# Minibinder design against a DUF4105 domain-containing protein

The target was a DUF4105 domain-containing protein from Hyphomicrobiales.

Target sequence: MLNLKITLAALMTMWTLPSSAAEMKYIDKKVRSESVEYAVSLAAEDGELGHAFVIWNRGDDTTNMTIQQVVGFYPQADKSKYEAMFGSSPGEIFDDSGEKPDYVVVVSVNSDAYERARAVFEKWKSSGNYLLGFSDCTTFAAEIGGAIGLKLPSRIFAPYPIEYIKKVGESN

Starting binder: MSPNATPEDLALLEELLDLLEAGPDDDRTFFAIIIIATEIFKEAGVSPDAIARWKDRQVRLYEAHMRARA

However plausible they seem, all structures and binding effects here were computed, not measured.

## Contacts with the target's Leu132 and Glu48

Round 1 mutated Lys55 to Arg and Asp56 to Tyr in the binder's helix 3, and the predicted result was a loss of binding. Lys55 had rested on the target's Leu131, whereas Arg55 lay against Leu132 and hydrogen-bonded to its backbone. Tyr56 found no steady partner, and the binder's Ile34 lost touch with Leu132. Neither mutation could be blamed alone, and both were dropped.

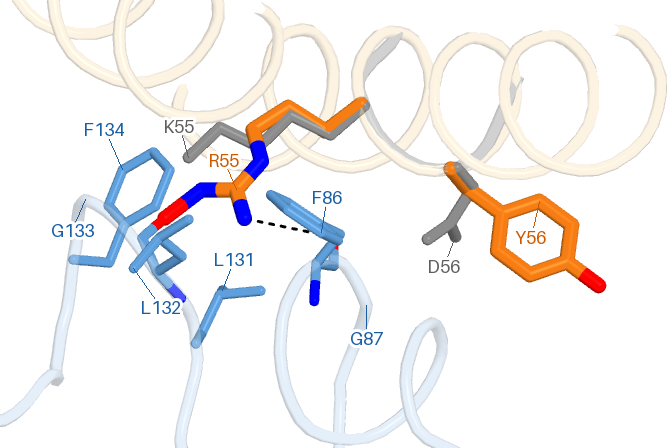
Lys55 to Arg and Asp56 to Tyr near the target's Leu131 and Leu132, with the old binder laid onto the new pose, old side chains gray, new ones orange and target residues blue. In every panel, a dashed line is a polar contact in that particular model; only those that persist from model to model count as bonds in the text.

Round 2 tested Arg28 to Glu in helix 2. The computed verdict was a loss. Arg28 had hydrogen-bonded to the backbone of the target's Glu48 and lain against Tyr160. Glu28 kept only a main-chain bond to Tyr160 and a contact with Glu48, where the like charges probably repelled. Arg28 stayed.

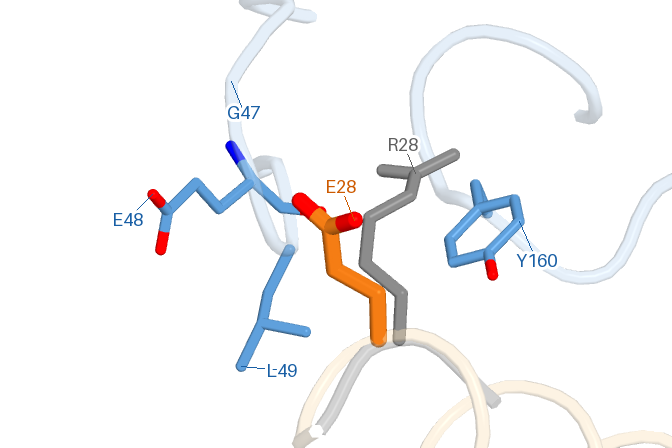
Arg28 to Glu beside the target's Glu48 and Tyr160.

## The hydrophobic face of helix 2

With Ile35 to Val included in round 3, the binder was predicted to outbind the starting design by a wide margin. Valine, one carbon smaller, kept the contacts with the target's Leu132, Arg155 and Pro159 and added Gly133, perhaps because the helix could sit closer. Elsewhere, the binder's Asp56 gained a hydrogen bond to the target's Ser88, while Lys42 lost its bond to the Gly133 backbone. This design became the current lead.

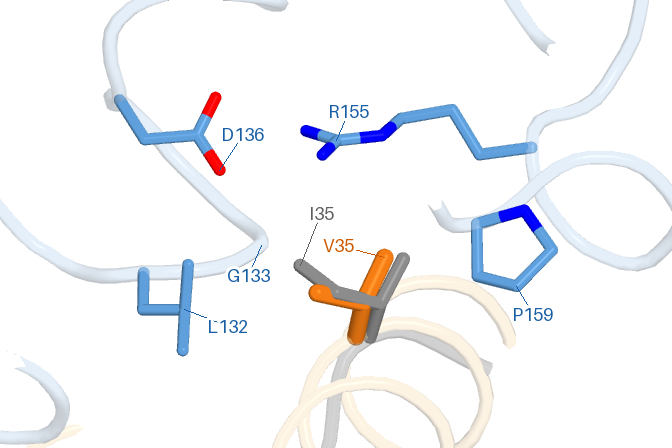
Ile35 to Val among the target's Leu132, Gly133, Arg155 and Pro159.

In round 4, grafting Val35 to Ile and Ile51 to Thr onto the current lead loosened its modelled grip. Ile35 gave up Gly133, and the binder's Phe31 lost the target's Tyr160 and Pro161. Thr51, in helix 3, still touched the target's Phe134. Hydrogen bonds gained elsewhere did not compensate. Round 3 made Ile35 the likely cause, though Thr51 may have contributed, and neither was kept.

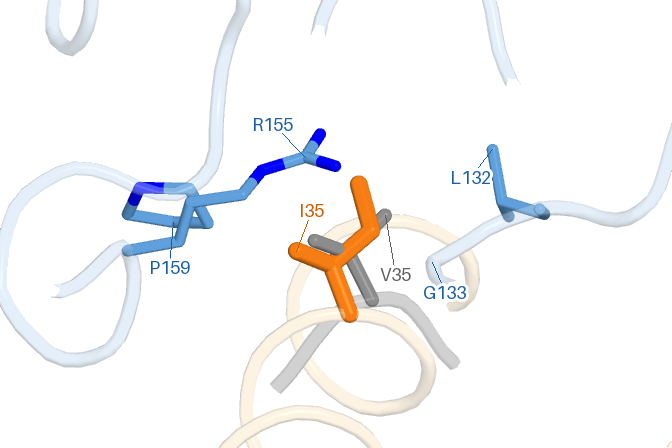
Val35 to Ile near the target's Leu132, Gly133 and Pro159.

As a variant of the current lead, round 5's Phe30 to Leu was predicted to be about equally effective. Both side chains leaned on the target's Phe86, suggesting that this contact needed no aromatic ring. Asp56 lost its bond to Ser88 at no evident cost. The lead was unchanged.

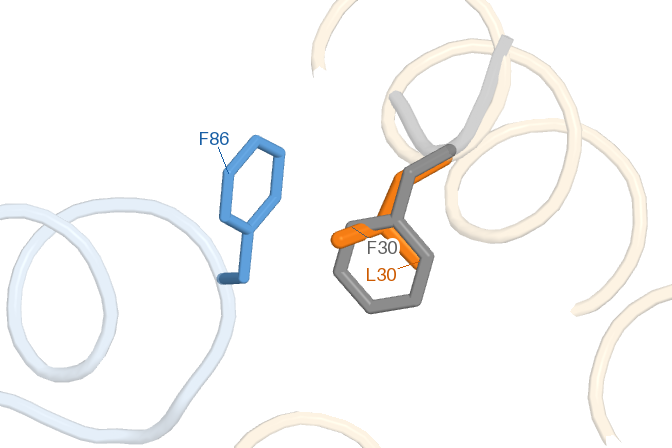
Phe30 to Leu against the target's Phe86.

Carrying Lys42 to Arg in round 6, the binder was expected to bind much like the current lead. Both long, basic side chains lay against the target's Phe134, and arginine added no hydrogen bond. Lys42 was retained.

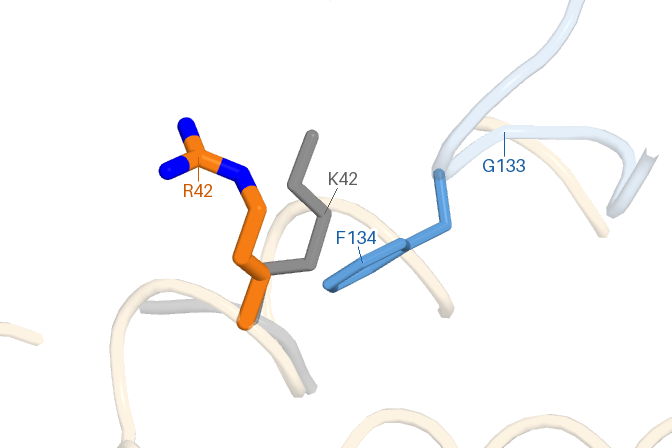
Lys42 to Arg beside the target's Gly133 and Phe134.

## Around the target's Pro159 and Tyr160

When the binder took on Arg28 to Ala in round 7, the result was a predicted loss of binding. In the current lead, Arg28 hydrogen-bonded to the backbone of the target's Gly47 and Glu48. Alanine still touched Tyr160 and kept the main-chain bond to it, but could not reach the Glu48 loop. Since alanine is uncharged, repulsion was probably not the whole story in round 2. The mutation was discarded.

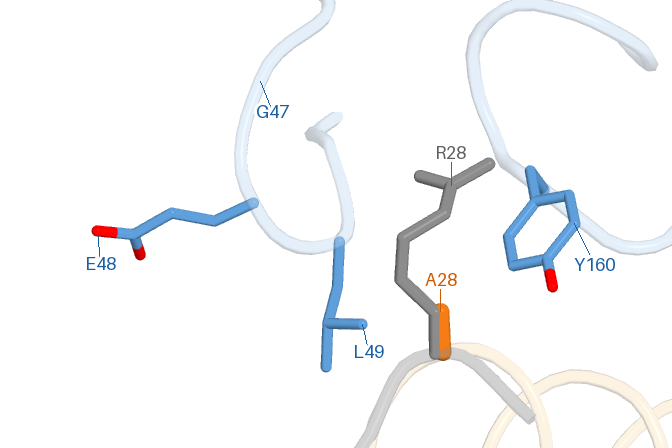
Arg28 to Ala near the target's Gly47, Glu48 and Tyr160.

Round 8 assessed Phe31 to Leu, and the prediction came back as a loss. Phe31 had filled a hydrophobic site formed by the target's Leu49, Phe86, Leu132, Tyr160 and Pro161. Leucine no longer reached Leu132 or Pro161, so the site appeared to need the breadth of the ring. Phe31 stayed.

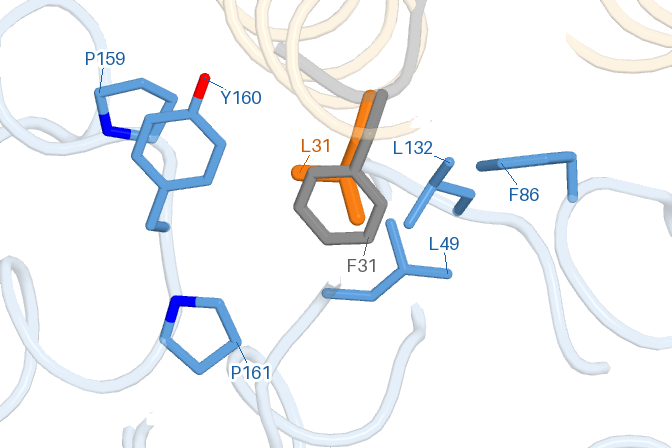
Phe31 to Leu among the target's Leu49, Phe86, Leu132, Tyr160 and Pro161.

With Val35 to Ala and Arg60 to Ile included in round 9, the binder was predicted to fall far short of the current lead. The complex could not be modelled with confidence, so the new contacts were unknown. Arg60, in helix 3, had had no steady target partner, which made underfilling at position 35 the more natural suspect, though an effect of Ile60 could not be excluded. Both were dropped.

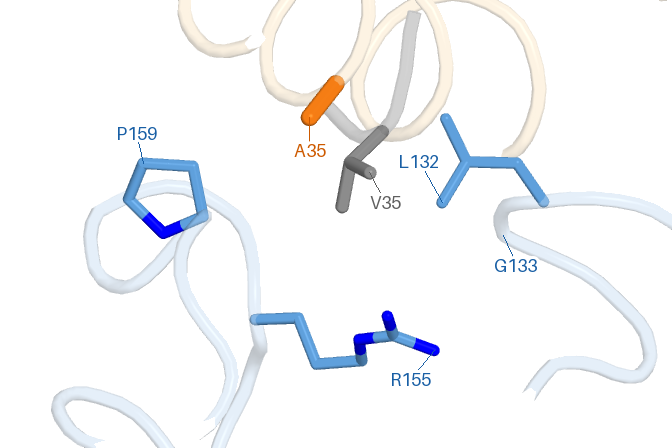
Val35 to Ala in an uncertain pose, with the target's Leu132, Gly133, Arg155 and Pro159.

Grafting Arg28 to Trp onto the current lead in round 10 weakened its computed hold on the target. The indole lay against the target's Glu48, Leu49 and Tyr160, but the hydrogen bonds to the Gly47 and Glu48 backbone disappeared. Bulk apparently could not replace them, and the lead kept Arg28.

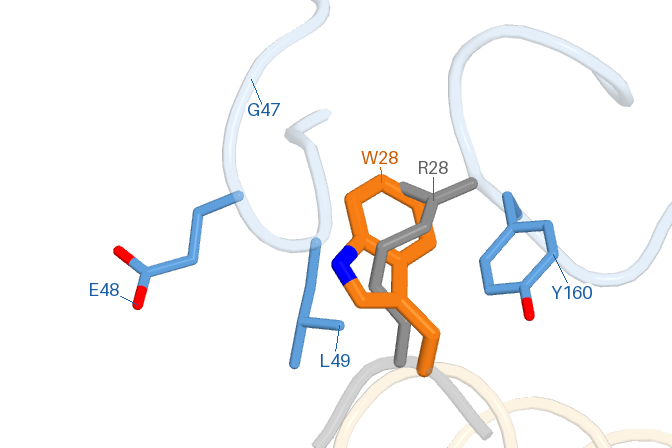
Arg28 to Trp against the target's Glu48, Leu49 and Tyr160.

## The target's loops and Phe86 patch

In round 11, the variant with Pro3 to Asn and Thr38 to Val was a stronger predicted binder than the current lead. Position 3, in the binder's N-terminal loop, made no steady target contact before or after. Val38 touched the target's Gly133 and Phe134, as threonine had, and exchanging a hydroxyl for a methyl plausibly suited that nonpolar surface. The binder's Lys55 also gained a hydrogen bond to Ser88. The mutations were never separated, and both entered the lead.

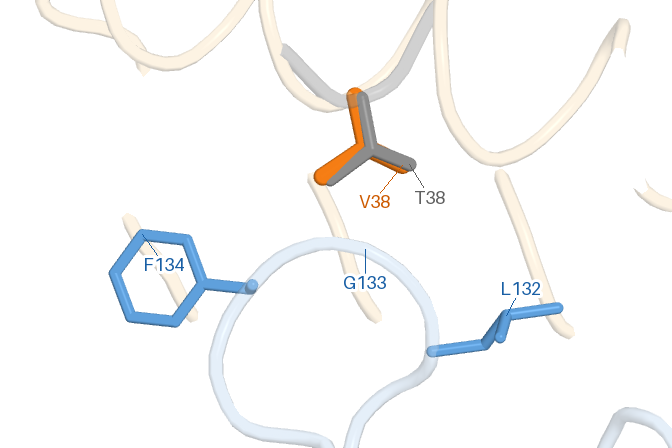
Thr38 to Val beside the target's Gly133 and Phe134.

Carrying Arg28 to Asp in round 12, the binder was modelled as binding far worse than the current lead. Aspartate lost the bonds to the Glu48 loop and the packing on Tyr160, leaving only the main-chain bond, and Val35 slipped off Gly133. A short, acidic side chain seemed to offer neither the reach nor the hydrogen-bond donors of arginine. It was not kept.

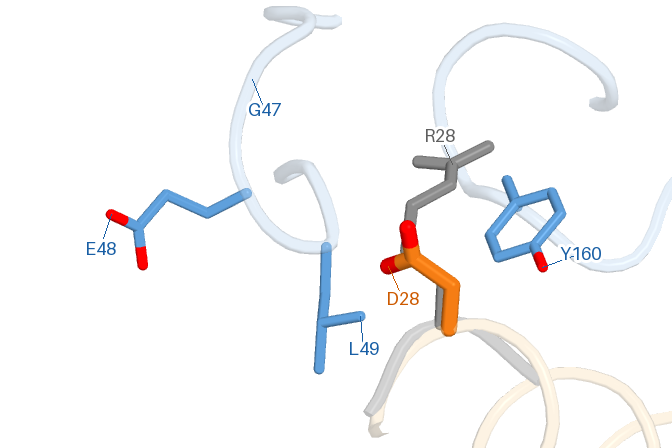
Arg28 to Asp near the target's Gly47, Glu48 and Tyr160.

Round 13 gave the binder Lys55 to Gln and Asp56 to Ser, and the predicted result was improved binding. Lys55 had hydrogen-bonded to the target's Ser88 and the backbone of Phe86. Gln55 stayed on Leu131 and bridged the backbones of Phe86 and Leu132, a role suited to an amide that can both donate and accept. Ser56 gave up aspartate's bond to Ser88 and only grazed the target's Glu83. The bridge was a plausible but unproven source of the gain, and both mutations joined the lead.

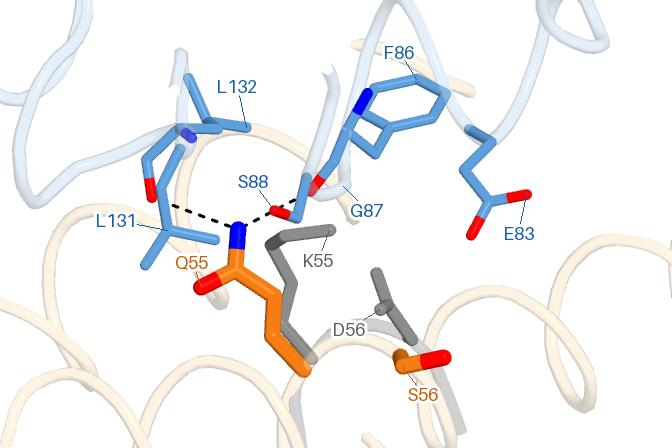
Lys55 to Gln and Asp56 to Ser near the target's Phe86, Ser88, Leu131 and Leu132.

Round 14 paired Arg28 to Lys with Gln55 to Met. The computed verdict was a loss. Lys28 preserved the charge and touched the target's Leu49 and Tyr160, but missed the Glu48 backbone. Met55 lay against Leu131 and Leu132 without glutamine's hydrogen bonds. Either loss could have accounted for the result, and the lead was unchanged.

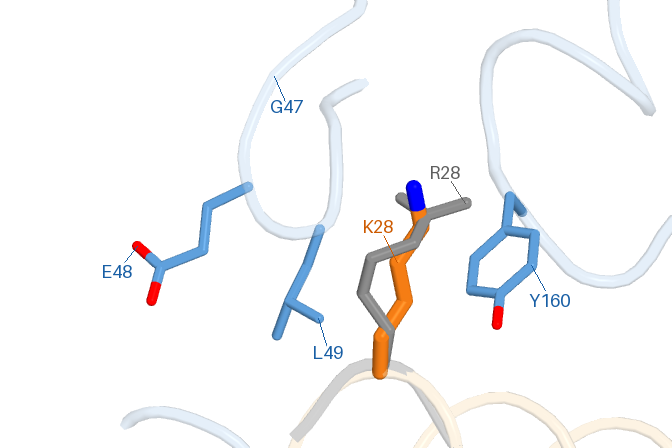
Arg28 to Lys near the target's Glu48, Leu49 and Tyr160.

With Arg28 to Glu and Phe31 to Arg included in round 15, the binder was expected to trail the current lead by a long way. Glu28 again lacked the bond to the Glu48 backbone. Arg31 lost Tyr160 and put a charge into the hydrophobic site, close to the target's own Arg155. Glu28 alone had cost less in the starting design, suggesting that Arg31 added to the damage. Both were discarded.

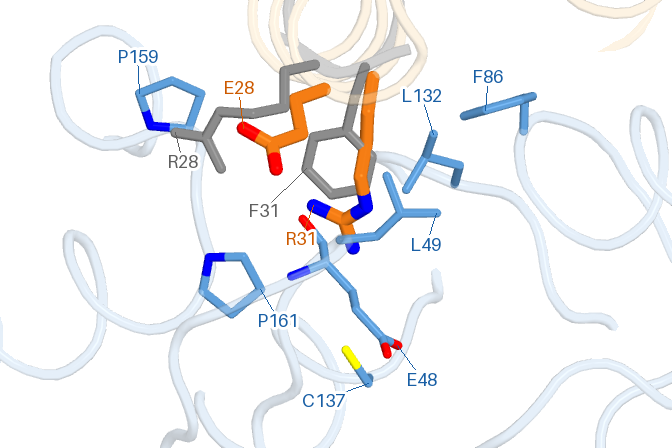
Phe31 to Arg and Arg28 to Glu near the target's Glu48, Leu49, Phe86 and Leu132.

In round 16, grafting Phe30 to Leu onto the current lead left its predicted grip about the same, as in round 5. Leucine held the contact with the target's Phe86, which the binder's Ile34 now touched and Tyr62 no longer did. With other packing changes also going both ways, Phe30 was retained.

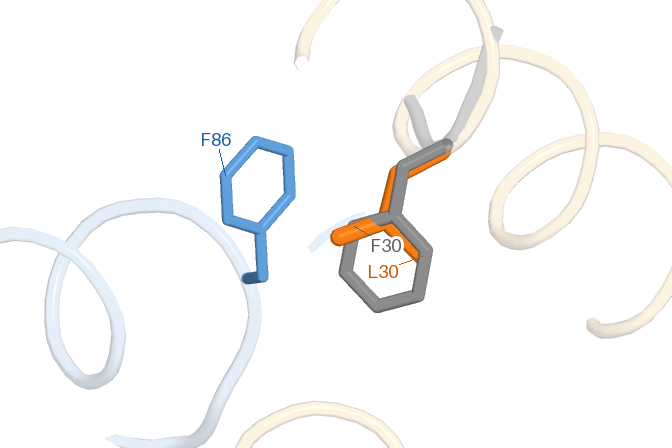
Phe30 to Leu beside the target's Phe86.

## The whole interface

The best design was the round 13 lead, which carried Pro3 to Asn, Ile35 to Val, Thr38 to Val, Lys55 to Gln and Asp56 to Ser. Its interface was modelled with confidence, and it was predicted to bind far better than the starting design.

Final binder: MSNNATPEDLALLEELLDLLEAGPDDDRTFFAIIVIAVEIFKEAGVSPDAIARWQSRQVRLYEAHMRARA

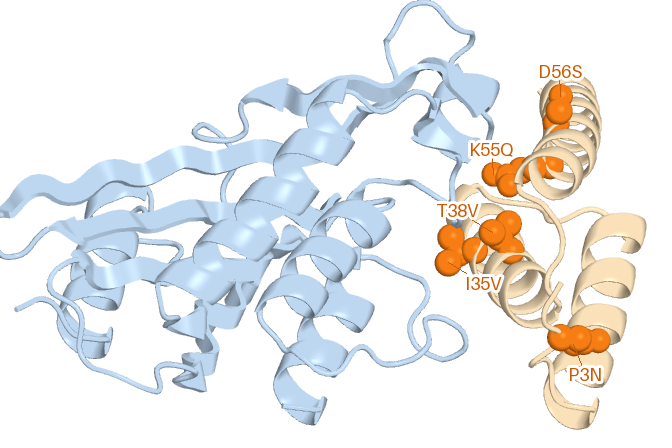
The final complex, with the target pale blue, the binder pale orange and the side chains that differ from the start as orange spheres.

The predictions favored a closely fitted hydrophobic face on the binder's helix 2. Position 31 did best with phenylalanine spanning the target's site between Leu49, Leu132 and Pro161. Position 35 preferred valine against Leu132 and Pro159, with isoleucine apparently too large and alanine possibly too small. Valine at 38, against Phe134, was favored as part of a pair. Position 30 tolerated phenylalanine or leucine, and position 42 lysine or arginine.

Around that face, the predictions favored side chains that hydrogen-bonded to the target's backbone: Arg28 to Glu48, and Gln55, introduced alongside Ser56, to Phe86 and Leu132. They argued against replacing Arg28, especially with aspartate, and against a smaller or charged side chain at position 31.